# Changing a nanobody's interface with a Kouleothrix monooxygenase

The target is antibiotic biosynthesis monooxygenase from Kouleothrix sp.

Target sequence: MIALTVSIEVLPEHIDAFIAATLANAHGARSEPGNLRFDVLRAEDNPQHFTLYEVYASAEALAAHRETPHYQRWLADVTPWMARPRTRVISQLLFFGDAAIH

Starting nanobody, numbered sequentially: QVQLQESGGGLVQPGGSLRLSCAASGSTSSIFMNGWYRQAPGKQRELVAAIFTRGGTVYADSVKGRFTISRDNAKNTVYLQMNSLKPEDTAVYYCTAYDGETLPAYWGQGTQVTVSS

The two are predicted to dock like this:
Amino acid sequence: MIALTVSIEVLPEHIDAFIAATLANAHGARSEPGNLRFDVLRAEDNPQHFTLYEVYASAEALAAHRETPHYQRWLADVTPWMARPRTRVISQLLFFGDAAIH
Amino acid sequence: QVQLQESGGGLVQPGGSLRLSCAASGSTSSIFMNGWYRQAPGKQRELVAAIFTRGGTVYADSVKGRFTISRDNAKNTVYLQMNSLKPEDTAVYYCTAYDGETLPAYWGQGTQVTVSS
Repeated sequence: MIALTVSIEVLPEHIDAFIAATLANAHGARSEPGNLRFDVLRAEDNPQHFTLYEVYASAEALAAHRETPHYQRWLADVTPWMARPRTRVISQLLFFGDAAIH
Repeated sequence: QVQLQESGGGLVQPGGSLRLSCAASGSTSSIFMNGWYRQAPGKQRELVAAIFTRGGTVYADSVKGRFTISRDNAKNTVYLQMNSLKPEDTAVYYCTAYDGETLPAYWGQGTQVTVSS
């Protein structure tokens, strides 16, 4: 399993559109057989800052995500709304929290 | 780096057609996505169409069925065929190139399209 952490700064006038586009991508991603998690986070004290936290079964599953229509639509829509280049960190998943664990 | 040059804009009557071209030069081998965006007076810049290196395409709902994006890899040129043009399509059209998962995206200078009787 691999995790992807994405940090995005969004131009203020595009925040609502960015949220809508990103939630559409998140819902599409959750239907992919290789996606295990897709969280969309908005910083409380910096409302222009967003974090995407994604978990995929493998590097091949992440590559497949980037070929989907919902990812390609998202990238085309949001690229001009970013205030600066987004950052991406790919990580080995050392521990996977599960809300179903009791 | 990448330089982009748009051409093919102009004045056209409603129902007419135009073909926009975007010629890319420089370090083009890493381009992942090409796009066309437009900005009408008093409006925000919006997506028109995008094409991905592996052949995927994206269209705005307002142009679907009327506009076609295509790419000639041998000429490093992206085209936007615009058919059945409407006054609402009047805008400055910008081409873009995106070279992977990180910015910056590259932008052309823009070409004016005016649809008026």

All structures and changes in binding described here are predicted rather than measured.

## Y98S/E101G

In the binder's CDR3, Tyr98 lies against target Leu75 and hydrogen-bonds to Arg86, while Glu101 pairs with target Arg66 and Arg88. Once Y98S/E101G is introduced, the predicted interaction weakens sharply. No reliable binding mode emerges, probably because packing and charge pairing disappear together.

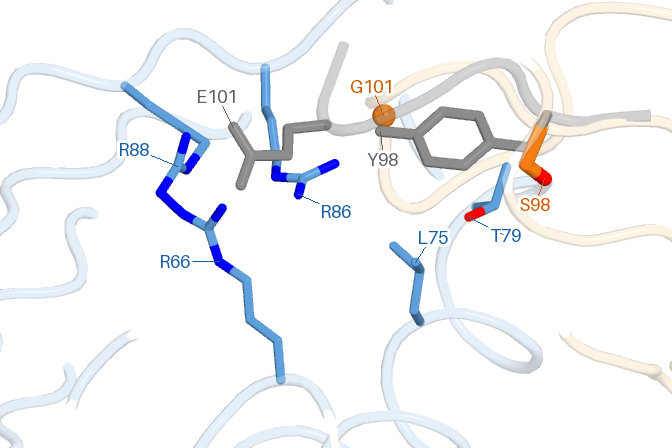
Y98S/E101G overlaid on the earlier pose near target Arg66, Leu75 and Arg86, with old side chains gray, new ones orange and target residues blue. Each close-up shows one of several predicted models, with close polar atoms joined by dashes; the text goes by what most predictions agree on, which may be fewer bonds.

## R54K/E101Y

This variant replaces two salt-bridging binder residues: Arg54 in CDR2, paired with target Glu67, and Glu101. The computed verdict is a greatly impaired binder. Its placement is uncertain; lysine keeps its charge, so the lost acid is the likelier culprit.

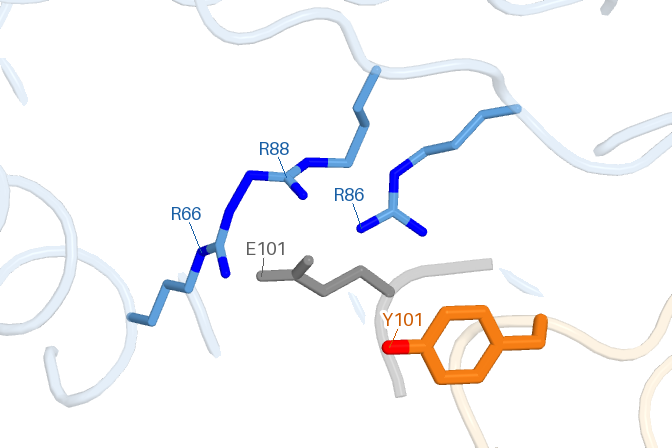
E101Y overlaid on the earlier pose near target Arg66, Arg86 and Arg88.

## V58F/E101Q

Binder Val58 in CDR2 rests on target Gln72 and Arg73, and here it grows while Glu101 loses its charge. The variant is predicted to bind worse, with no dependable pose. All three losses remove Glu101, suggesting that its charge matters in the starting design, though it never changes alone.

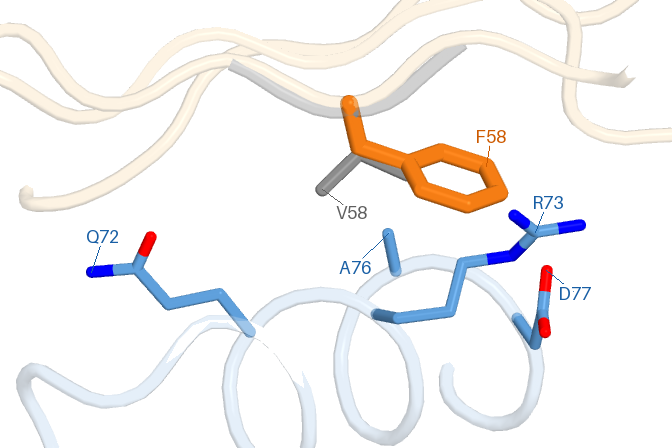
V58F overlaid on the earlier pose near target Gln72 and Arg73.

## F52S/L103F

Binder Phe52 in CDR2 covers target Gln72, and Leu103 in CDR3 grazes target Pro85. In the F52S/L103F variant, predicted recognition is poorer. It docks unconvincingly, perhaps because serine cannot replace the ring's surface.

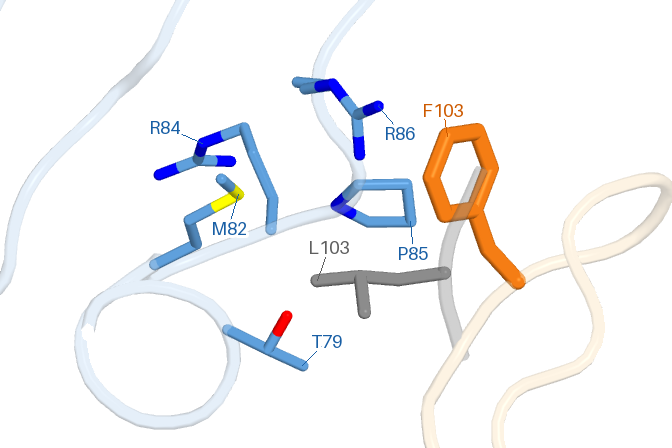
L103F overlaid on the earlier pose near target Pro85 and Arg86.

## M33F/R54N/L103D

Binder Met33 in CDR1 touches target Ala76; it changes along with salt-bridging Arg54 and loosely placed Leu103. With M33F/R54N/L103D, the modelled interaction strengthens greatly, and this becomes the running best.

Phe33 spans target Leu75 and Ala76, Asn54 hydrogen-bonds to target Gln72, and Asp103 has no stable partner. A ring plausibly suits this hydrophobic stretch of helix, and an acid the nearby target arginines, but the credit cannot be divided.

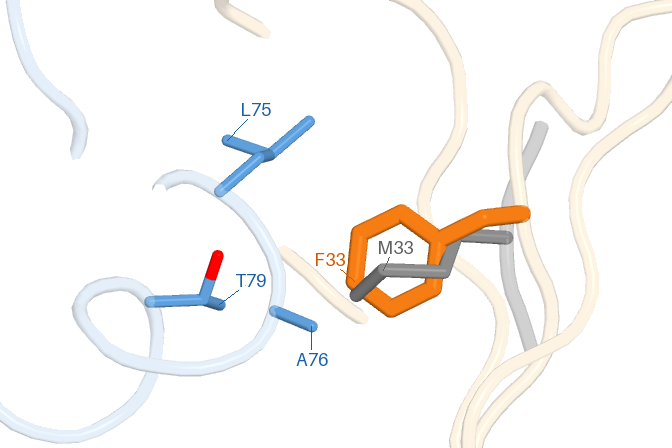
M33F near target Leu75, Ala76 and Thr79.

## F32W/Y98N/G100Q

Binder Phe32 in CDR1 now nestles against target Arg66, Tyr71 and Leu75. Tyr98 contacts target Leu75, Thr79 and Arg86, and Gly100 skims target Arg66. The prediction for F32W/Y98N/G100Q is an impaired binder. Trp32 keeps only Arg66, while Asn98 and Gln100 hardly reach the target, so uncovering Leu75 is a likely cost.

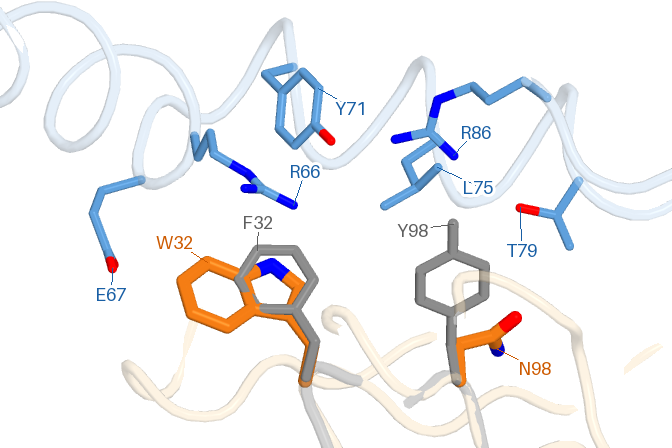
F32W/Y98N near target Arg66, Tyr71, Leu75 and Thr79.

## F32L/T102D

Next, binder Phe32 gives up the ring making those contacts, and Thr102, without a steady partner in CDR3, becomes acidic. The variant is expected to bind much worse. No clear pose forms; leucine may underfill the site, although the added charge could also be responsible.

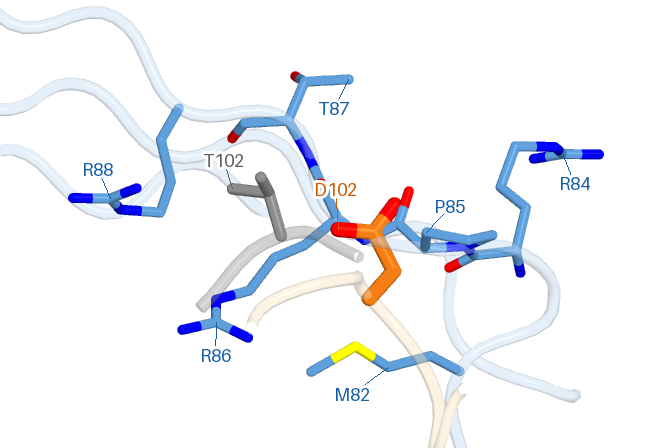
T102D overlaid on the earlier pose near target Arg84, Arg86 and Arg88.

## G56N/G100E

Binder Gly56 in CDR2 and Gly100 in CDR3 only brush target Gln72 and Arg66, respectively. In the G56N/G100E variant, computed recognition is better, and both changes are carried forward.

Asn56 hydrogen-bonds to target Gln72 and the Glu67 backbone, while binder Asn54 switches from Gln72 to Glu67. Glu100 forms a salt bridge with target Arg66 and a backbone hydrogen bond to Arg88. Better anchoring of either loop could explain the gain.

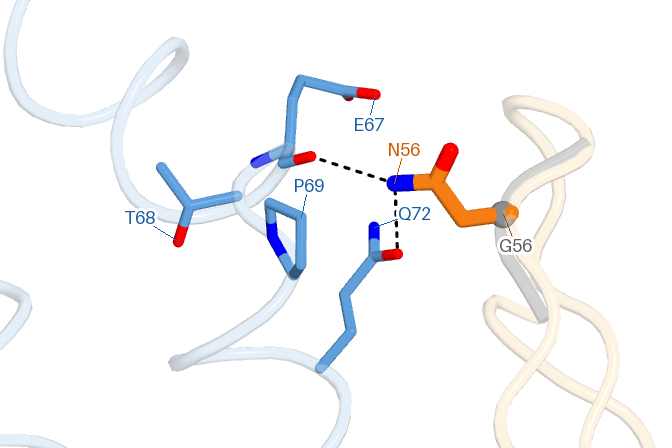
G56N near target Glu67 and Gln72.

## N54G/V58L/A105P

Binder Asn54 hydrogen-bonds to target Glu67, Val58 leans on target Arg73, and Ala105 in CDR3 just reaches target Thr79. Once N54G/V58L/A105P is introduced, the predicted interaction weakens. Leu58 retains Arg73 and Pro105 settles against Thr79, but Gly54 holds nothing, which suggests that the lost hydrogen bonds outweigh the added packing.

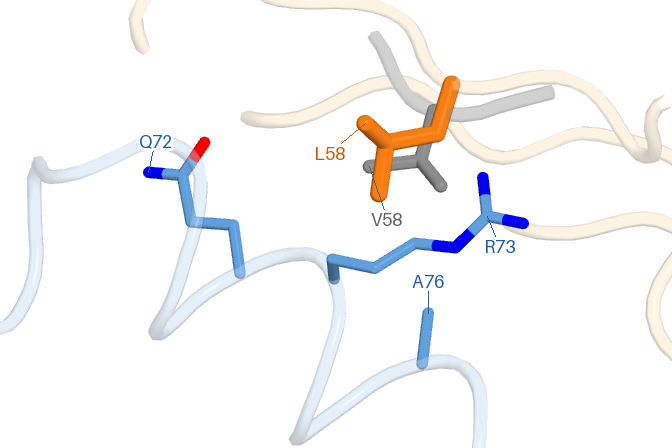
V58L near target Gln72, Arg73 and Ala76.

## Y98L/P104L

In the binder's CDR3, Tyr98 still engages target Leu75, Thr79 and Arg86, and Pro104 sits on target Pro85. The computed verdict on Y98L/P104L is an improved binder, the new running best.

Leu98 keeps Leu75, Leu104 keeps Pro85, and binder Asp103 now packs against target Arg86. The tyrosine's hydrogen bond is therefore dispensable here. Unlike serine or asparagine, leucine preserves hydrophobic contact at 98, and it may leave room for the loop to settle.

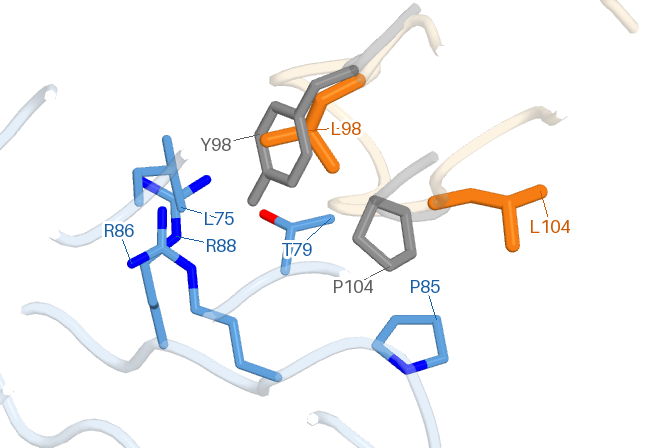
Y98L/P104L near target Leu75, Pro85 and Arg86.

## F33W/L98F

Binder Phe33 and Leu98 share target Leu75, with Phe33 also covering Ala76. The F33W/L98F variant is predicted to bind worse. Both larger residues reach target Thr79, but binder Phe32 loses target Tyr71, so the extra bulk may displace a useful neighbour.

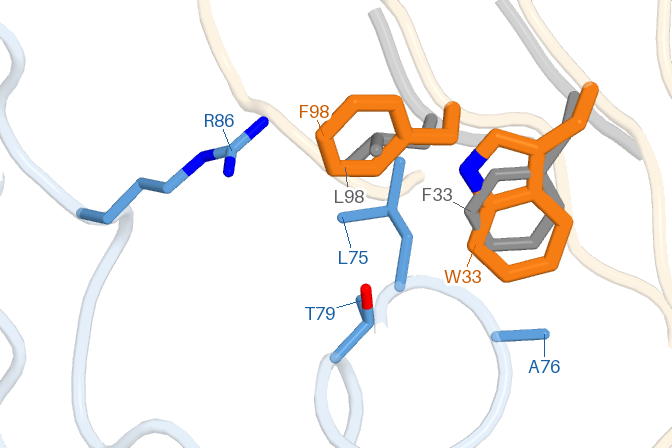
F33W/L98F near target Leu75, Ala76 and Thr79.

## F52Y/D103E

Binder Phe52 lies on target Gln72, and Asp103 by now forms salt bridges with target Arg86 and Arg88. In the F52Y/D103E variant, modelled recognition is far poorer.

Tyr52 adds hydrogen bonds to the target backbone at Gln72 and Ala76, and Glu103 keeps both bridges. Binder Phe33 does lose target Ala76, but the contacts do not explain so large a drop.

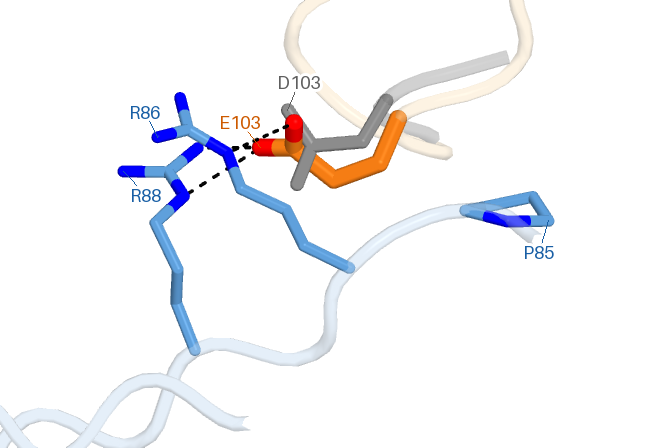
D103E near target Pro85, Arg86 and Arg88.

## F52L/V58L

Binder Phe52 and Val58 rest on target Gln72 and Arg73, respectively. Once both become leucine, the predicted interaction weakens greatly. Both leucines contact Gln72, while binder Phe32 loses target Arg66 and Tyr71, and binder Phe33 loses target Leu75. Reshaping CDR2 seems to unseat CDR1.

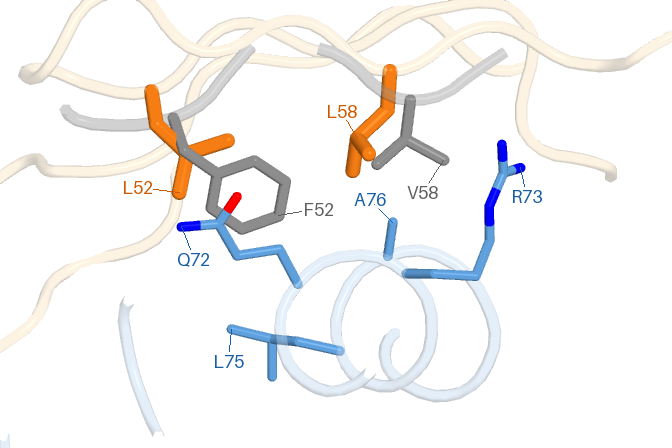
F52L/V58L near target Gln72, Arg73 and Leu75.

## N54L/N56R/D103R

Binder Asn54 and Asn56 both hydrogen-bond to the backbone of target Glu67, and Asp103 pairs with target Arg86 and Arg88. The prediction for N54L/N56R/D103R is a severely impaired binder. It finds no settled orientation, plausibly because an arginine now faces arginines while CDR2 loses its hydrogen bonds.

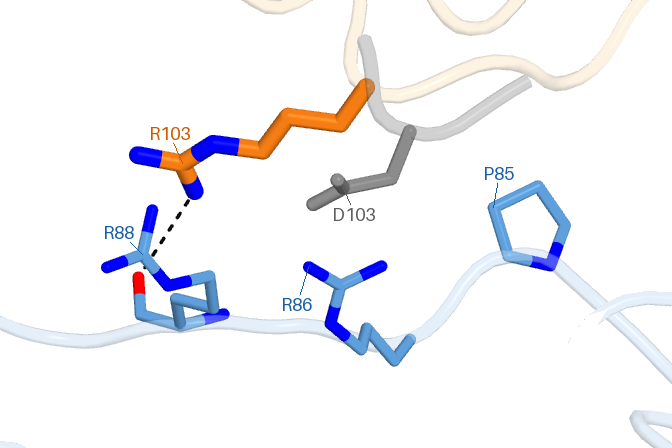
D103R near target Pro85, Arg86 and Arg88.

## N56G/E100I

Binder Asn56 links target Glu67 and Gln72, while Glu100 engages target Arg66 and Arg88. The N56G/E100I variant is expected to bind about as well, and the running best stays.

Ile100 loses the salt bridge but keeps the backbone bond to Arg88, which may be the more useful contact. Binder Asn54 and Val58 take up target Gln72, perhaps compensating for the missing asparagine.

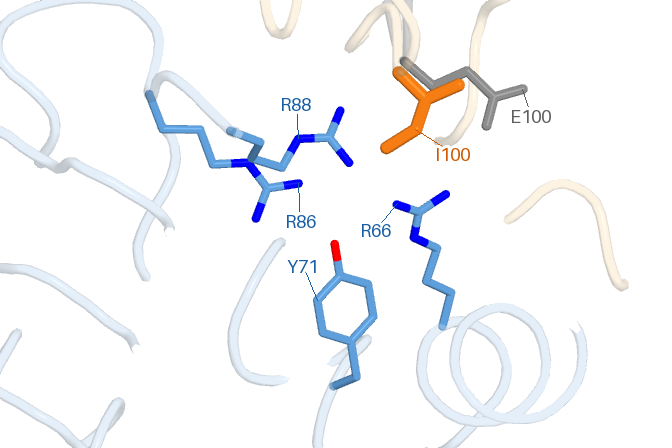
E100I near target Arg66 and Arg88.

## F52S/N54H/D103R

Binder Phe52 contacts target Gln72, Asn54 holds target Glu67, and Asp103 bridges the target's arginine pair. In the F52S/N54H/D103R variant, predicted recognition is much poorer, with no trustworthy pose. Lost packing and charge repulsion are both plausible, since Ser52 and Arg103 each appear in an earlier loss.

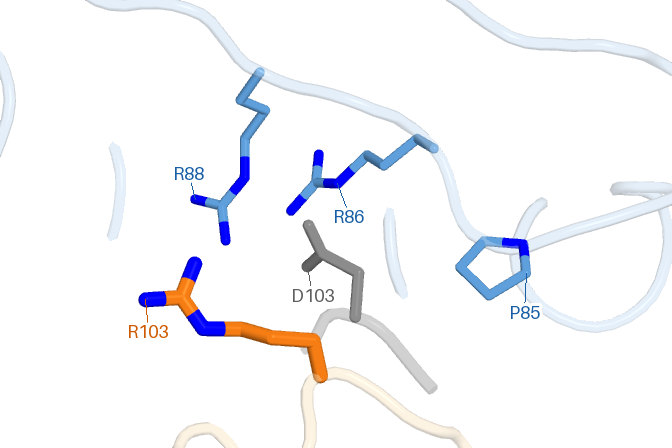
D103R overlaid on the earlier pose near target Arg86 and Arg88.

## N56V/Y59W

In the binder's CDR2, Asn56 bonds to target Glu67 and Gln72, and Tyr59 uses its backbone to hold target Arg73. With N56V/Y59W, the computed interaction weakens sharply.

Trp59 keeps its backbone bond, and Val56 merely rests against Gln72. Because glycine is tolerated at 56, lost hydrogen bonds seem an insufficient explanation; valine's branching or tryptophan's bulk may be at fault.

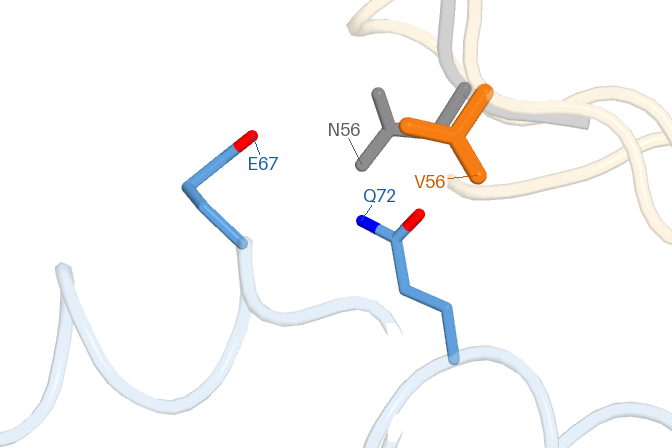
N56V near target Glu67 and Gln72.

## S29F/N56G

Binder Ser29 in CDR1 has no lasting target contact, and it changes together with the hydrogen-bonding Asn56. The predicted verdict is an equivalent binder, so neither change is kept. Phe29 also lacks a partner, and binder Asn54 and Val58 again pick up target Gln72, apparently covering for Asn56.

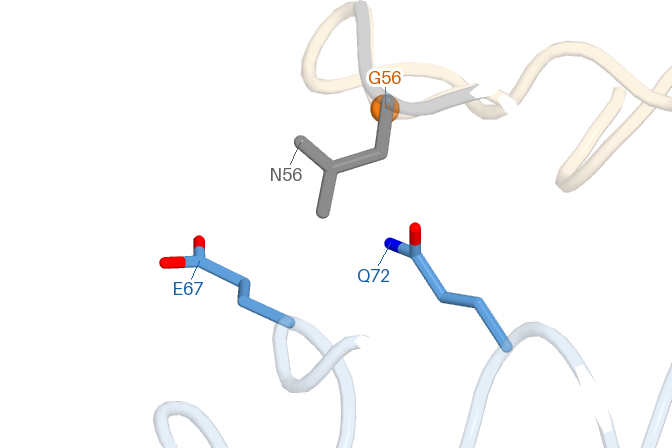
N56G near target Glu67 and Gln72.

## The overall best and what this target wants

The overall best carries M33F/R54N/G56N/Y98L/G100E/L103D/P104L and is predicted to bind far better than the start, with a confidently modelled interface.

Final sequence: QVQLQESGGGLVQPGGSLRLSCAASGSTSSIFFNGWYRQAPGKQRELVAAIFTNGNTVYADSVKGRFTISRDNAKNTVYLQMNSLKPEDTAVYYCTALDEETDLAYWGQGTQVTVSS

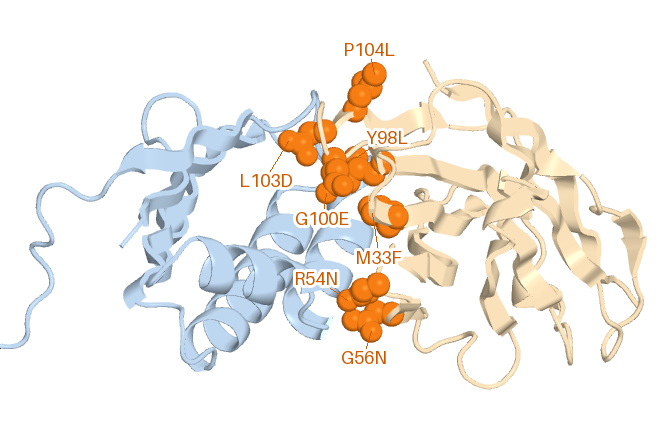
The final complex, with the target pale blue, the binder pale orange and the changed side chains as orange spheres.

The predictions favor closely fitted hydrophobic residues over the target helix from Tyr71 to Ala76: phenylalanine at binder positions 32, 33 and 52, and leucine at 98. Binder Val58 and the Tyr59 backbone hold target Arg73, and Leu104 covers target Pro85. The binder's framework residues Tyr37, Gln44, Leu47 and Trp107 also make contact but are never varied.

Around this core, they favor binder Asn54 beside target Glu67 and binder Asp103 facing target Arg86 and Arg88. Binder position 56 accepts asparagine or glycine, and 100 accepts glutamate or isoleucine with its backbone bond intact.

Because the changes come in groups, the cautions are inferences: avoid resizing the three phenylalanines, small polar residues at 98, positive charge at 103, and removing Glu101. Even a conservative pair such as F52Y/D103E can add contacts yet greatly weaken predicted binding.